Researcher: A tryptophan ends the target chain, and the starting nanobody gathers several side chains around it. The target is an HPt domain-containing protein from Spirosoma, and both chains are numbered sequentially, without an antibody scheme.

Target: MNVTNCPKHLPPTQPPNSPMGTAEYATLSAPGGLGVIDSVEPGPCFQWAVFLQAVDHEQALALELLALVLAQTPGEMLALEQALTENDLGALRRIIHSQKASFEVFGLLEVVQLGRAVEQQLAAPQPDGDVSGLIRQYVRMLKAELALMQLVLQTTQEW

Starting nanobody: QVQLQESGGGLVQPGGSLRLSCTASESISSLLIVGWYRQISGKERELVARINRGSGRTDYSDSVKGRFTITRDNTKNTVYLQMNSLKRGDTAVYYCNARLPDYREVVDIWGQGTQVTVSS

Predicted structure:
Amino acid sequence: MNVTNCPKHLPPTQPPNSPMGTAEYATLSAPGGLGVIDSVEPGPCFQWAVFLQAVDHEQALALELLALVLAQTPGEMLALEQALTENDLGALRRIIHSQKASFEVFGLLEVVQLGRAVEQQLAAPQPDGDVSGLIRQYVRMLKAELALMQLVLQTTQEW
Amino acid sequence: QVQLQESGGGLVQPGGSLRLSCTASESISSLLIVGWYRQISGKERELVARINRGSGRTDYSDSVKGRFTITRDNTKNTVYLQMNSLKRGDTAVYYCNARLPDYREVVDIWGQGTQVTVSS
Repeated sequence: MNVTNCPKHLPPTQPPNSPMGTAEYATLSAPGGLGVIDSVEPGPCFQWAVFLQAVDHEQALALELLALVLAQTPGEMLALEQALTENDLGALRRIIHSQKASFEVFGLLEVVQLGRAVEQQLAAPQPDGDVSGLIRQYVRMLKAELALMQLVLQTTQEW
Repeated sequence: QVQLQESGGGLVQPGGSLRLSCTASESISSLLIVGWYRQISGKERELVARINRGSGRTDYSDSVKGRFTITRDNTKNTVYLQMNSLKRGDTAVYYCNARLPDYREVVDIWGQGTQVTVSS
């Protein structure tokens, strides 16, 4: 999937001439989600419309794939944090490597790039960068991605 | 930004039928929920009918069940509201609504509305 750019930070806008007041925004939180969306962190790269094209507009399949990655990834993030605390470089490398193909399918461009940077640092005999900082950035970006993916899934599951 | 355009409103006698159309300016494949709301003069906007694009389920307000049917035609990028057995109480401005992801959020977008008047 050739996603050329992660979306820039543009706040959502309401149509200015809506005949009714905008009754509700689903912008403040995702129920049961990751909690924080309105930080100054870069926005998620996930684009639902682009992902739908990647699965030939099979919306039920796309939502099923979202449900699977949302079920698996929190445990993997916990394992990354634990491996970082234990300085277990083998586990860090293994987890991030194993996630790359899946995150490419979802178009998580910045997460994939950060994962490559972490892998490159861990392969060097003497890391010359802040591997811990890169991993923390990787986890922060991944949380932002999961928050949007969770909102999409929850929107379609509430009825 | 996706835009929604309603059509098909008008004047009809009680017992009559109308079909409303809502065409999206971009592919409707990215819409998570699409539907129809209405605003009866002097009242707040209320749900009429909606389709969950993920589950495929439909949801109707009690006041229209059995009389109204929501459908979609993906090839025409259009959602329809078939309104049968119309009553004077169905007189309202009808709005197309869609919910879709935008940046960090899921947002509502609205059409400009189409007037339905049920009068003898």

What does the interface look like?

Modeller: Every structure and binding outcome here is predicted, with nothing measured. The binder's CDR2 loop meets that tryptophan, Trp159, while CDR1 and CDR3 share a helical patch around target Trp48 and Val152. Each design is compared with the parent, the best so far.

Researcher: Take R50T with P101D. Binder Arg50 rests against target Trp159, and Pro101 against target Trp48 and Val152.

Modeller: The design ranks far lower. No reliable pose emerges. A charge on that nonpolar patch is plausibly costly, but either swap could be responsible.

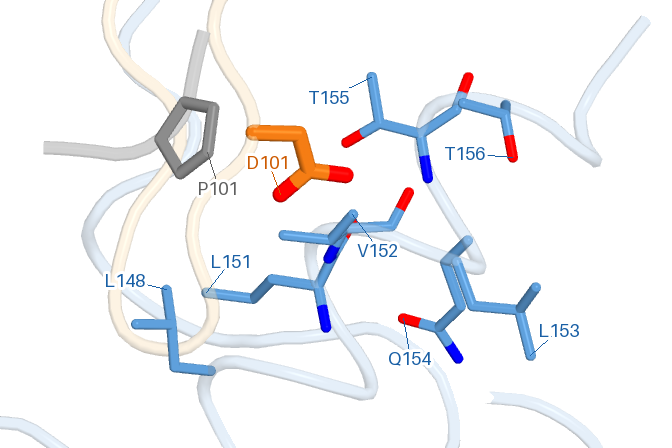
P101D overlaid on the parent's pose near target Val152, with the old side chain gray, the new one orange and target residues blue. The close-ups each come from a single predicted structure, whose polar contacts are dashed; the discussion ignores those that don't recur across predictions.

Researcher: What about L32I and R57P? Leu32 in CDR1 touches target Trp48, Val152, Thr155 and Thr156; Arg57 in CDR2 touches target Trp159.

Modeller: A large predicted loss, with no dependable pose. Isoleucine's branching near the backbone may fit poorly, or proline may distort CDR2.

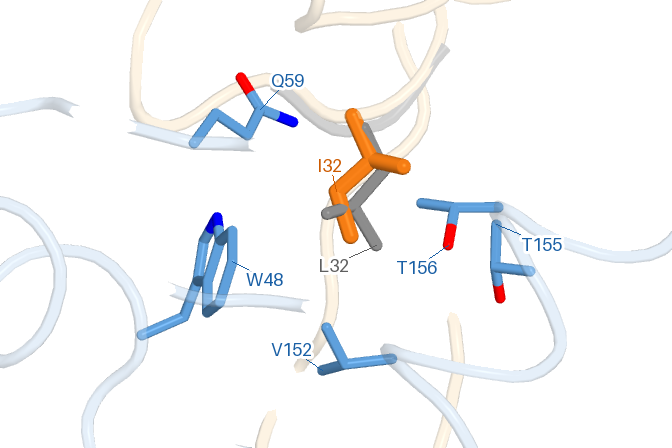
L32I overlaid on the parent's pose, beside target Trp48 and Val152.

Researcher: And R53I with Y103R? Arg53 in CDR2 meets target Gln59; Tyr103 in CDR3 meets target His9, Leu10 and Gly43.

Modeller: Predicted affinity increases, making this the parent. Ile53 still touches Gln59, which gains hydrogen bonds from the backbone of binder Leu31 and Gly54. Arg103 bonds to the backbone of target Pro11 and touches Pro12. Better seating around Gln59 may help, though neither swap is isolated.

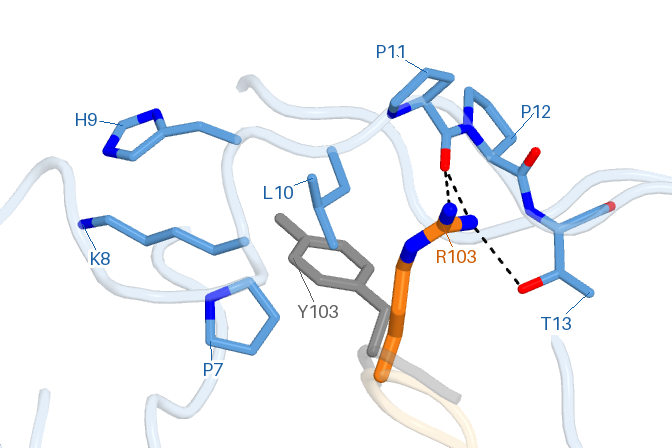
Y103R beside target Pro11 and Pro12.

Researcher: G56S changes a CDR2 residue with no steady contact, and R103G removes that new arginine. What happens?

Modeller: The ranking is about the same, so the parent stays. Ser56 finds no steady partner, and Gly103 only grazes target Leu148. The arginine's contacts therefore seem dispensable in this parent.

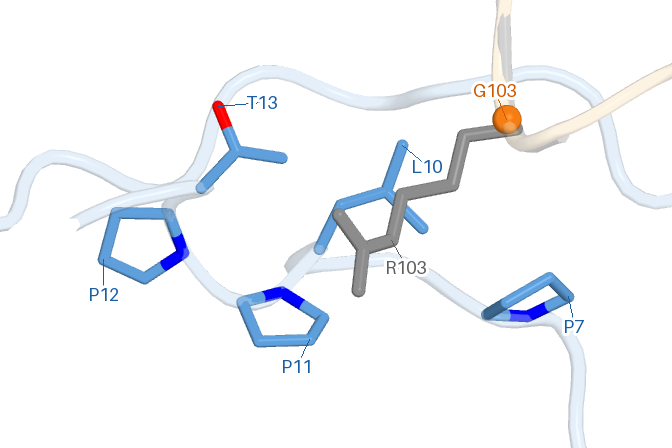
R103G near target Leu10, Pro11 and Pro12.

Researcher: Consider S30G and L32P in CDR1. Ser30's backbone bonds to target Trp48, and Leu32 sits on the helical patch.

Modeller: They are predicted to impair binding severely. The binder has no convincing placement. Glycine adds flexibility and proline restricts the backbone, so either might misshape the loop.

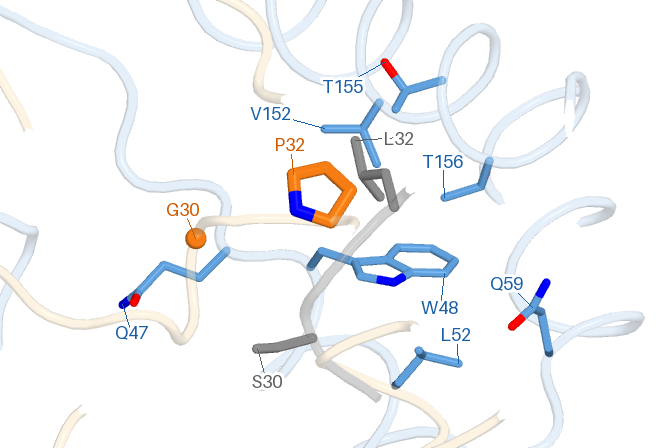
S30G and L32P near target Trp48 and Val152.

Researcher: How about I33L with R99M? Ile33 in CDR1 touches target Thr155 and Trp159; Arg99 in CDR3 forms a salt bridge with target Glu158.

Modeller: That ranks lower. Leu33 keeps both contacts, while Met99 touches Thr155 and cannot pair with the charge. Binder Arg57 also loses a bond to Trp159's backbone, so lost polar contacts may explain it.

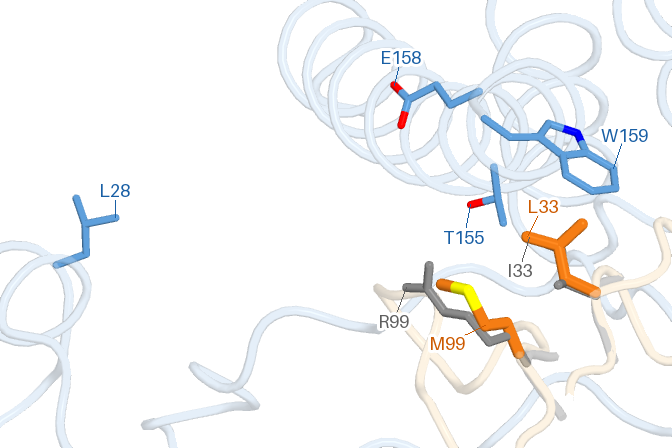
I33L and R99M with target Thr155, Glu158 and Trp159.

Researcher: And E105G with V106I, in CDR3? Glu105 brushes target Leu148 and Leu151, and Val106 leans on Leu151.

Modeller: A predicted gain, and both swaps carry forward. The pose shifts: Ile106 touches target Ala26, Leu28, Leu151 and Val152 and pairs backbones with Ala26, while binder Asp102 bonds to target Tyr25. Gly105 makes little contact. The larger nonpolar side chain may fill space better, with glycine letting the loop adjust.

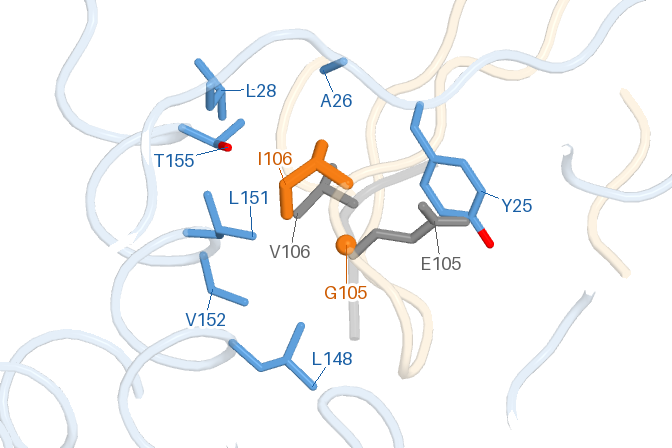
E105G and V106I among target Tyr25, Ala26 and Leu151.

Researcher: What of P101F with R104K? Binder Pro101 lies on target Trp48 and Val152. Arg104 in CDR3 touches target Leu10 through Thr13 and Tyr25, bonds to the Pro11 and Pro12 backbone, and pairs with Asp38.

Modeller: Predicted affinity decreases sharply. Without a trustworthy pose, the cause is uncertain: phenylalanine may crowd the patch, and lysine cannot reproduce arginine's spread of hydrogen bonds.

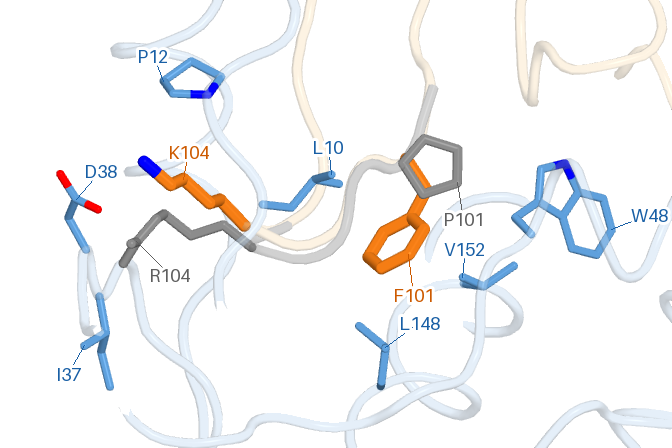
P101F and R104K with target Pro12, Asp38 and Trp48.

Researcher: R104N replaces the same arginine, and I106V shortens the binder side chain lying against target Ala26 and Leu151. How do they fare?

Modeller: Together they rank lower. Asn104 merely skims target Tyr25 through Leu28, and Val106 keeps only Leu151. Both positions lose contacts, so both may contribute.

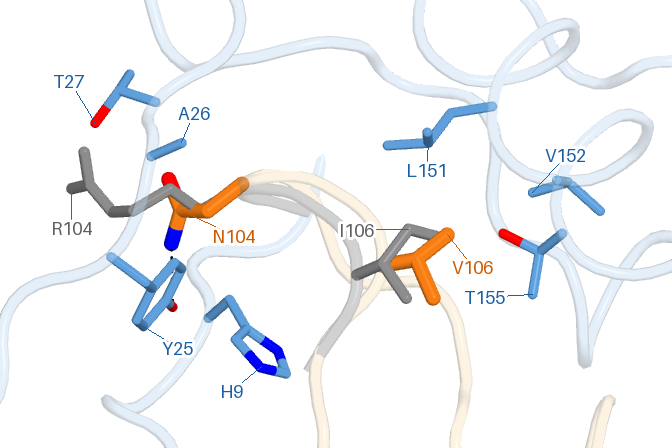
R104N and I106V near target Tyr25, Ala26 and Leu151.

Researcher: Take S30T and D102N. Binder Ser30 has its backbone bond to target Trp48; Asp102 in CDR3 touches target Pro11 and bonds to Tyr25.

Modeller: Predicted binding is essentially unchanged, and the parent stays. Both bonds survive, suggesting position 102 needs no charge. Thr30 adds contact with target Ala49 and Leu52 without evident benefit.

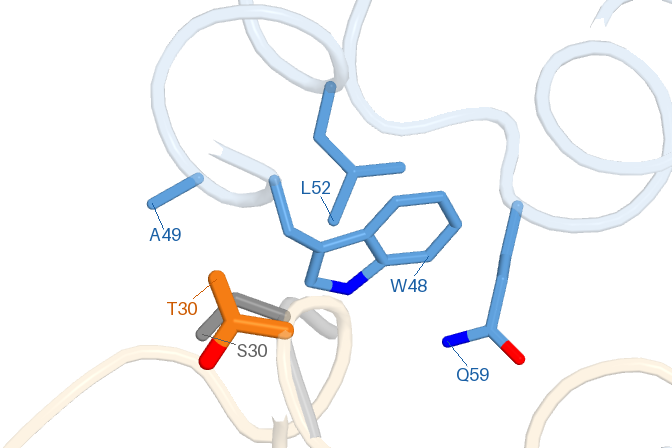
S30T beside target Trp48, Ala49 and Leu52.

Researcher: And G54M with D102S? Gly54 in CDR2 bonds through its backbone to target Gln59, and binder Asp102 holds target Tyr25.

Modeller: This ranks far lower. Met54 reaches target Trp48, Gln59, Leu63 and Thr156, but the pose shifts and backbone bonds to Gln59 disappear. Ser102 loses Tyr25. Methionine may displace the loops, or serine may be too short.

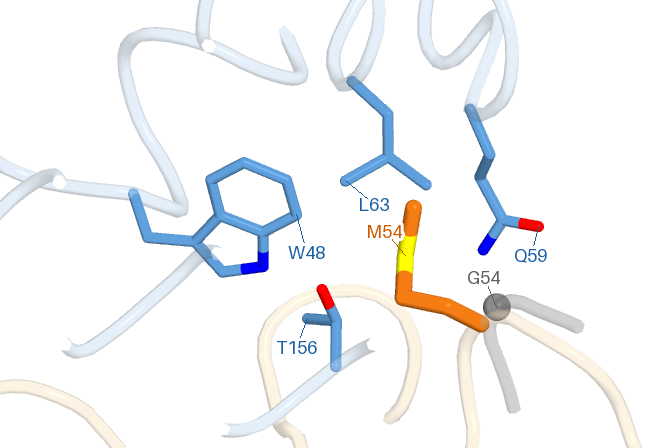
G54M among target Trp48, Gln59, Leu63 and Thr156.

Researcher: What about D102W with R104K? Both old binder residues touch target Pro11 and Tyr25.

Modeller: The pair is predicted to impair binding. In a shifted pose, Trp102 touches Tyr25 without the hydrogen bond, and Lys104 moves to target Pro44. Bulk apparently does not replace those polar contacts.

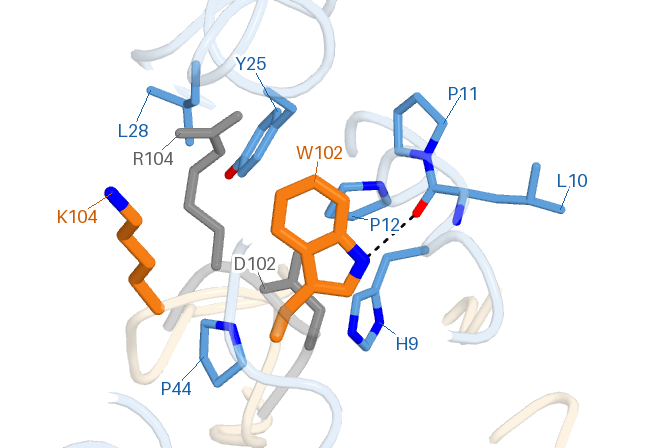
D102W and R104K with target Pro11, Tyr25 and Pro44.

Researcher: Consider L31F and R50F. Leu31 in CDR1 makes a backbone bond to target Gln59; Arg50 in CDR2 lies against target Trp159.

Modeller: The design ranks level with the parent, which is kept. Both interactions persist, probably because one uses only backbone and the other suits an aromatic ring as well as arginine's flat end.

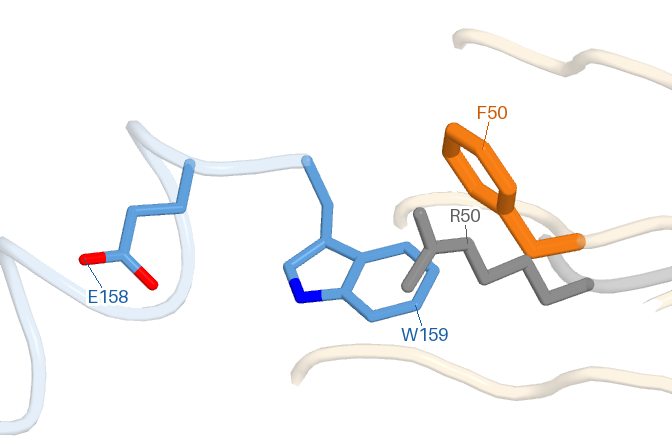
R50F beside target Glu158 and Trp159.

Researcher: How about S30L with R99K? Binder Ser30 bonds to target Trp48, and Arg99 now rests on target Thr155.

Modeller: It ranks higher and becomes the parent. Leu30 keeps the backbone bond and covers target Ala49 and Leu52, while Lys99 hardly reaches Thr155, which binder Ile106 now touches. Threonine at 30 reaches the same residues without a gain, so leucine's greater hydrophobicity may matter, or Lys99 may contribute.

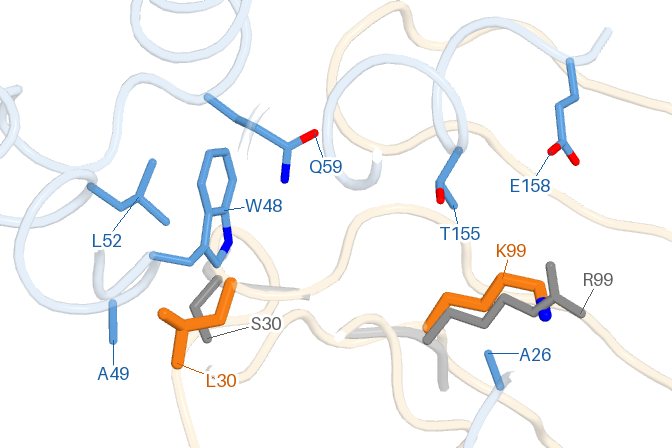
S30L and R99K with target Ala49, Leu52 and Thr155.

Researcher: And S29Y with P101F? Ser29 in CDR1 touches target His57 and makes a backbone bond to Gln59; binder Pro101 remains on the helical patch.

Modeller: The predicted loss is large. Tyr29 keeps those contacts and Phe101 adds target Phe46, Gln47 and Leu148, but binder Leu30 and Asp102 lose their hydrogen bonds. The ring at 101 may pry neighbouring contacts apart.

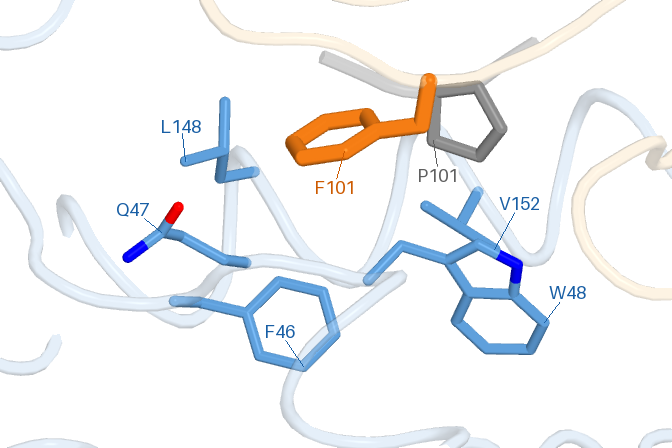
P101F among target Phe46, Trp48 and Val152.

Researcher: What of L32F with D108E? Binder Leu32 occupies the helical patch, and Asp108 in CDR3 pairs backbones with target Glu24.

Modeller: Predicted affinity decreases greatly. Both positions keep their partners, Glu108 adds target Ala26, and binder Asp59 leaves target Trp159. These contacts do not explain so large a drop.

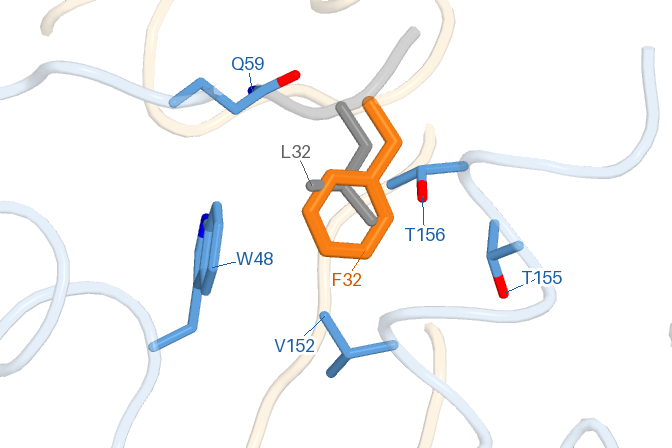
L32F beside target Trp48, Val152 and Thr155.

Researcher: Which design is best overall?

Modeller: The one carrying S30L, R53I, R99K, Y103R, E105G and V106I. It ranks far higher than the start, with a confidently predicted interface.

Final nanobody: QVQLQESGGGLVQPGGSLRLSCTASESISLLLIVGWYRQISGKERELVARINIGSGRTDYSDSVKGRFTITRDNTKNTVYLQMNSLKRGDTAVYYCNAKLPDRRGIVDIWGQGTQVTVSS

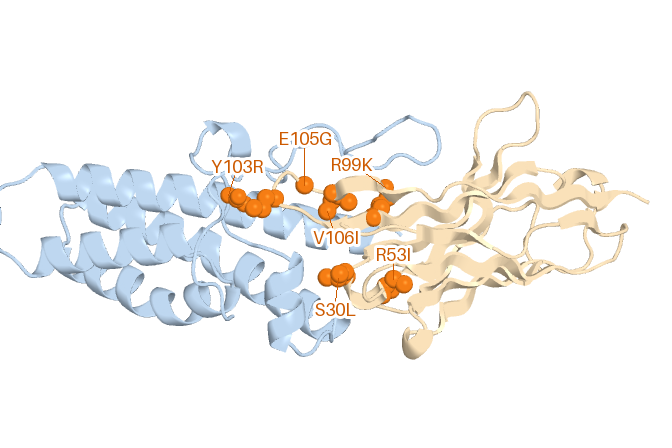
The final complex, with the target pale blue, the binder pale orange and changed side chains as orange spheres.

Researcher: So what does this target want from a binder?

Modeller: The predictions favor a closely fitted nonpolar core: binder Leu32 and Pro101 on target Trp48 and Val152, flanked by Leu30 on target Ala49 and Leu52, and Ile106 on target Leu151. Binder Ile33 and CDR2 surround target Trp159, with arginine or phenylalanine tolerated at 50.

They also favor hydrogen bonds around that core: the binder backbone at 29, 31 and 54 to target Gln59, aspartate or asparagine at 102 to target Tyr25, and arginine at 104 to the backbone of target Pro11.

Because the swaps come in pairs, individual blame is uncertain. Still, the predictions argue against replacing binder Leu32, Pro101 or Arg104, or adding bulk at Gly54, even when the new side chain touches more of the target.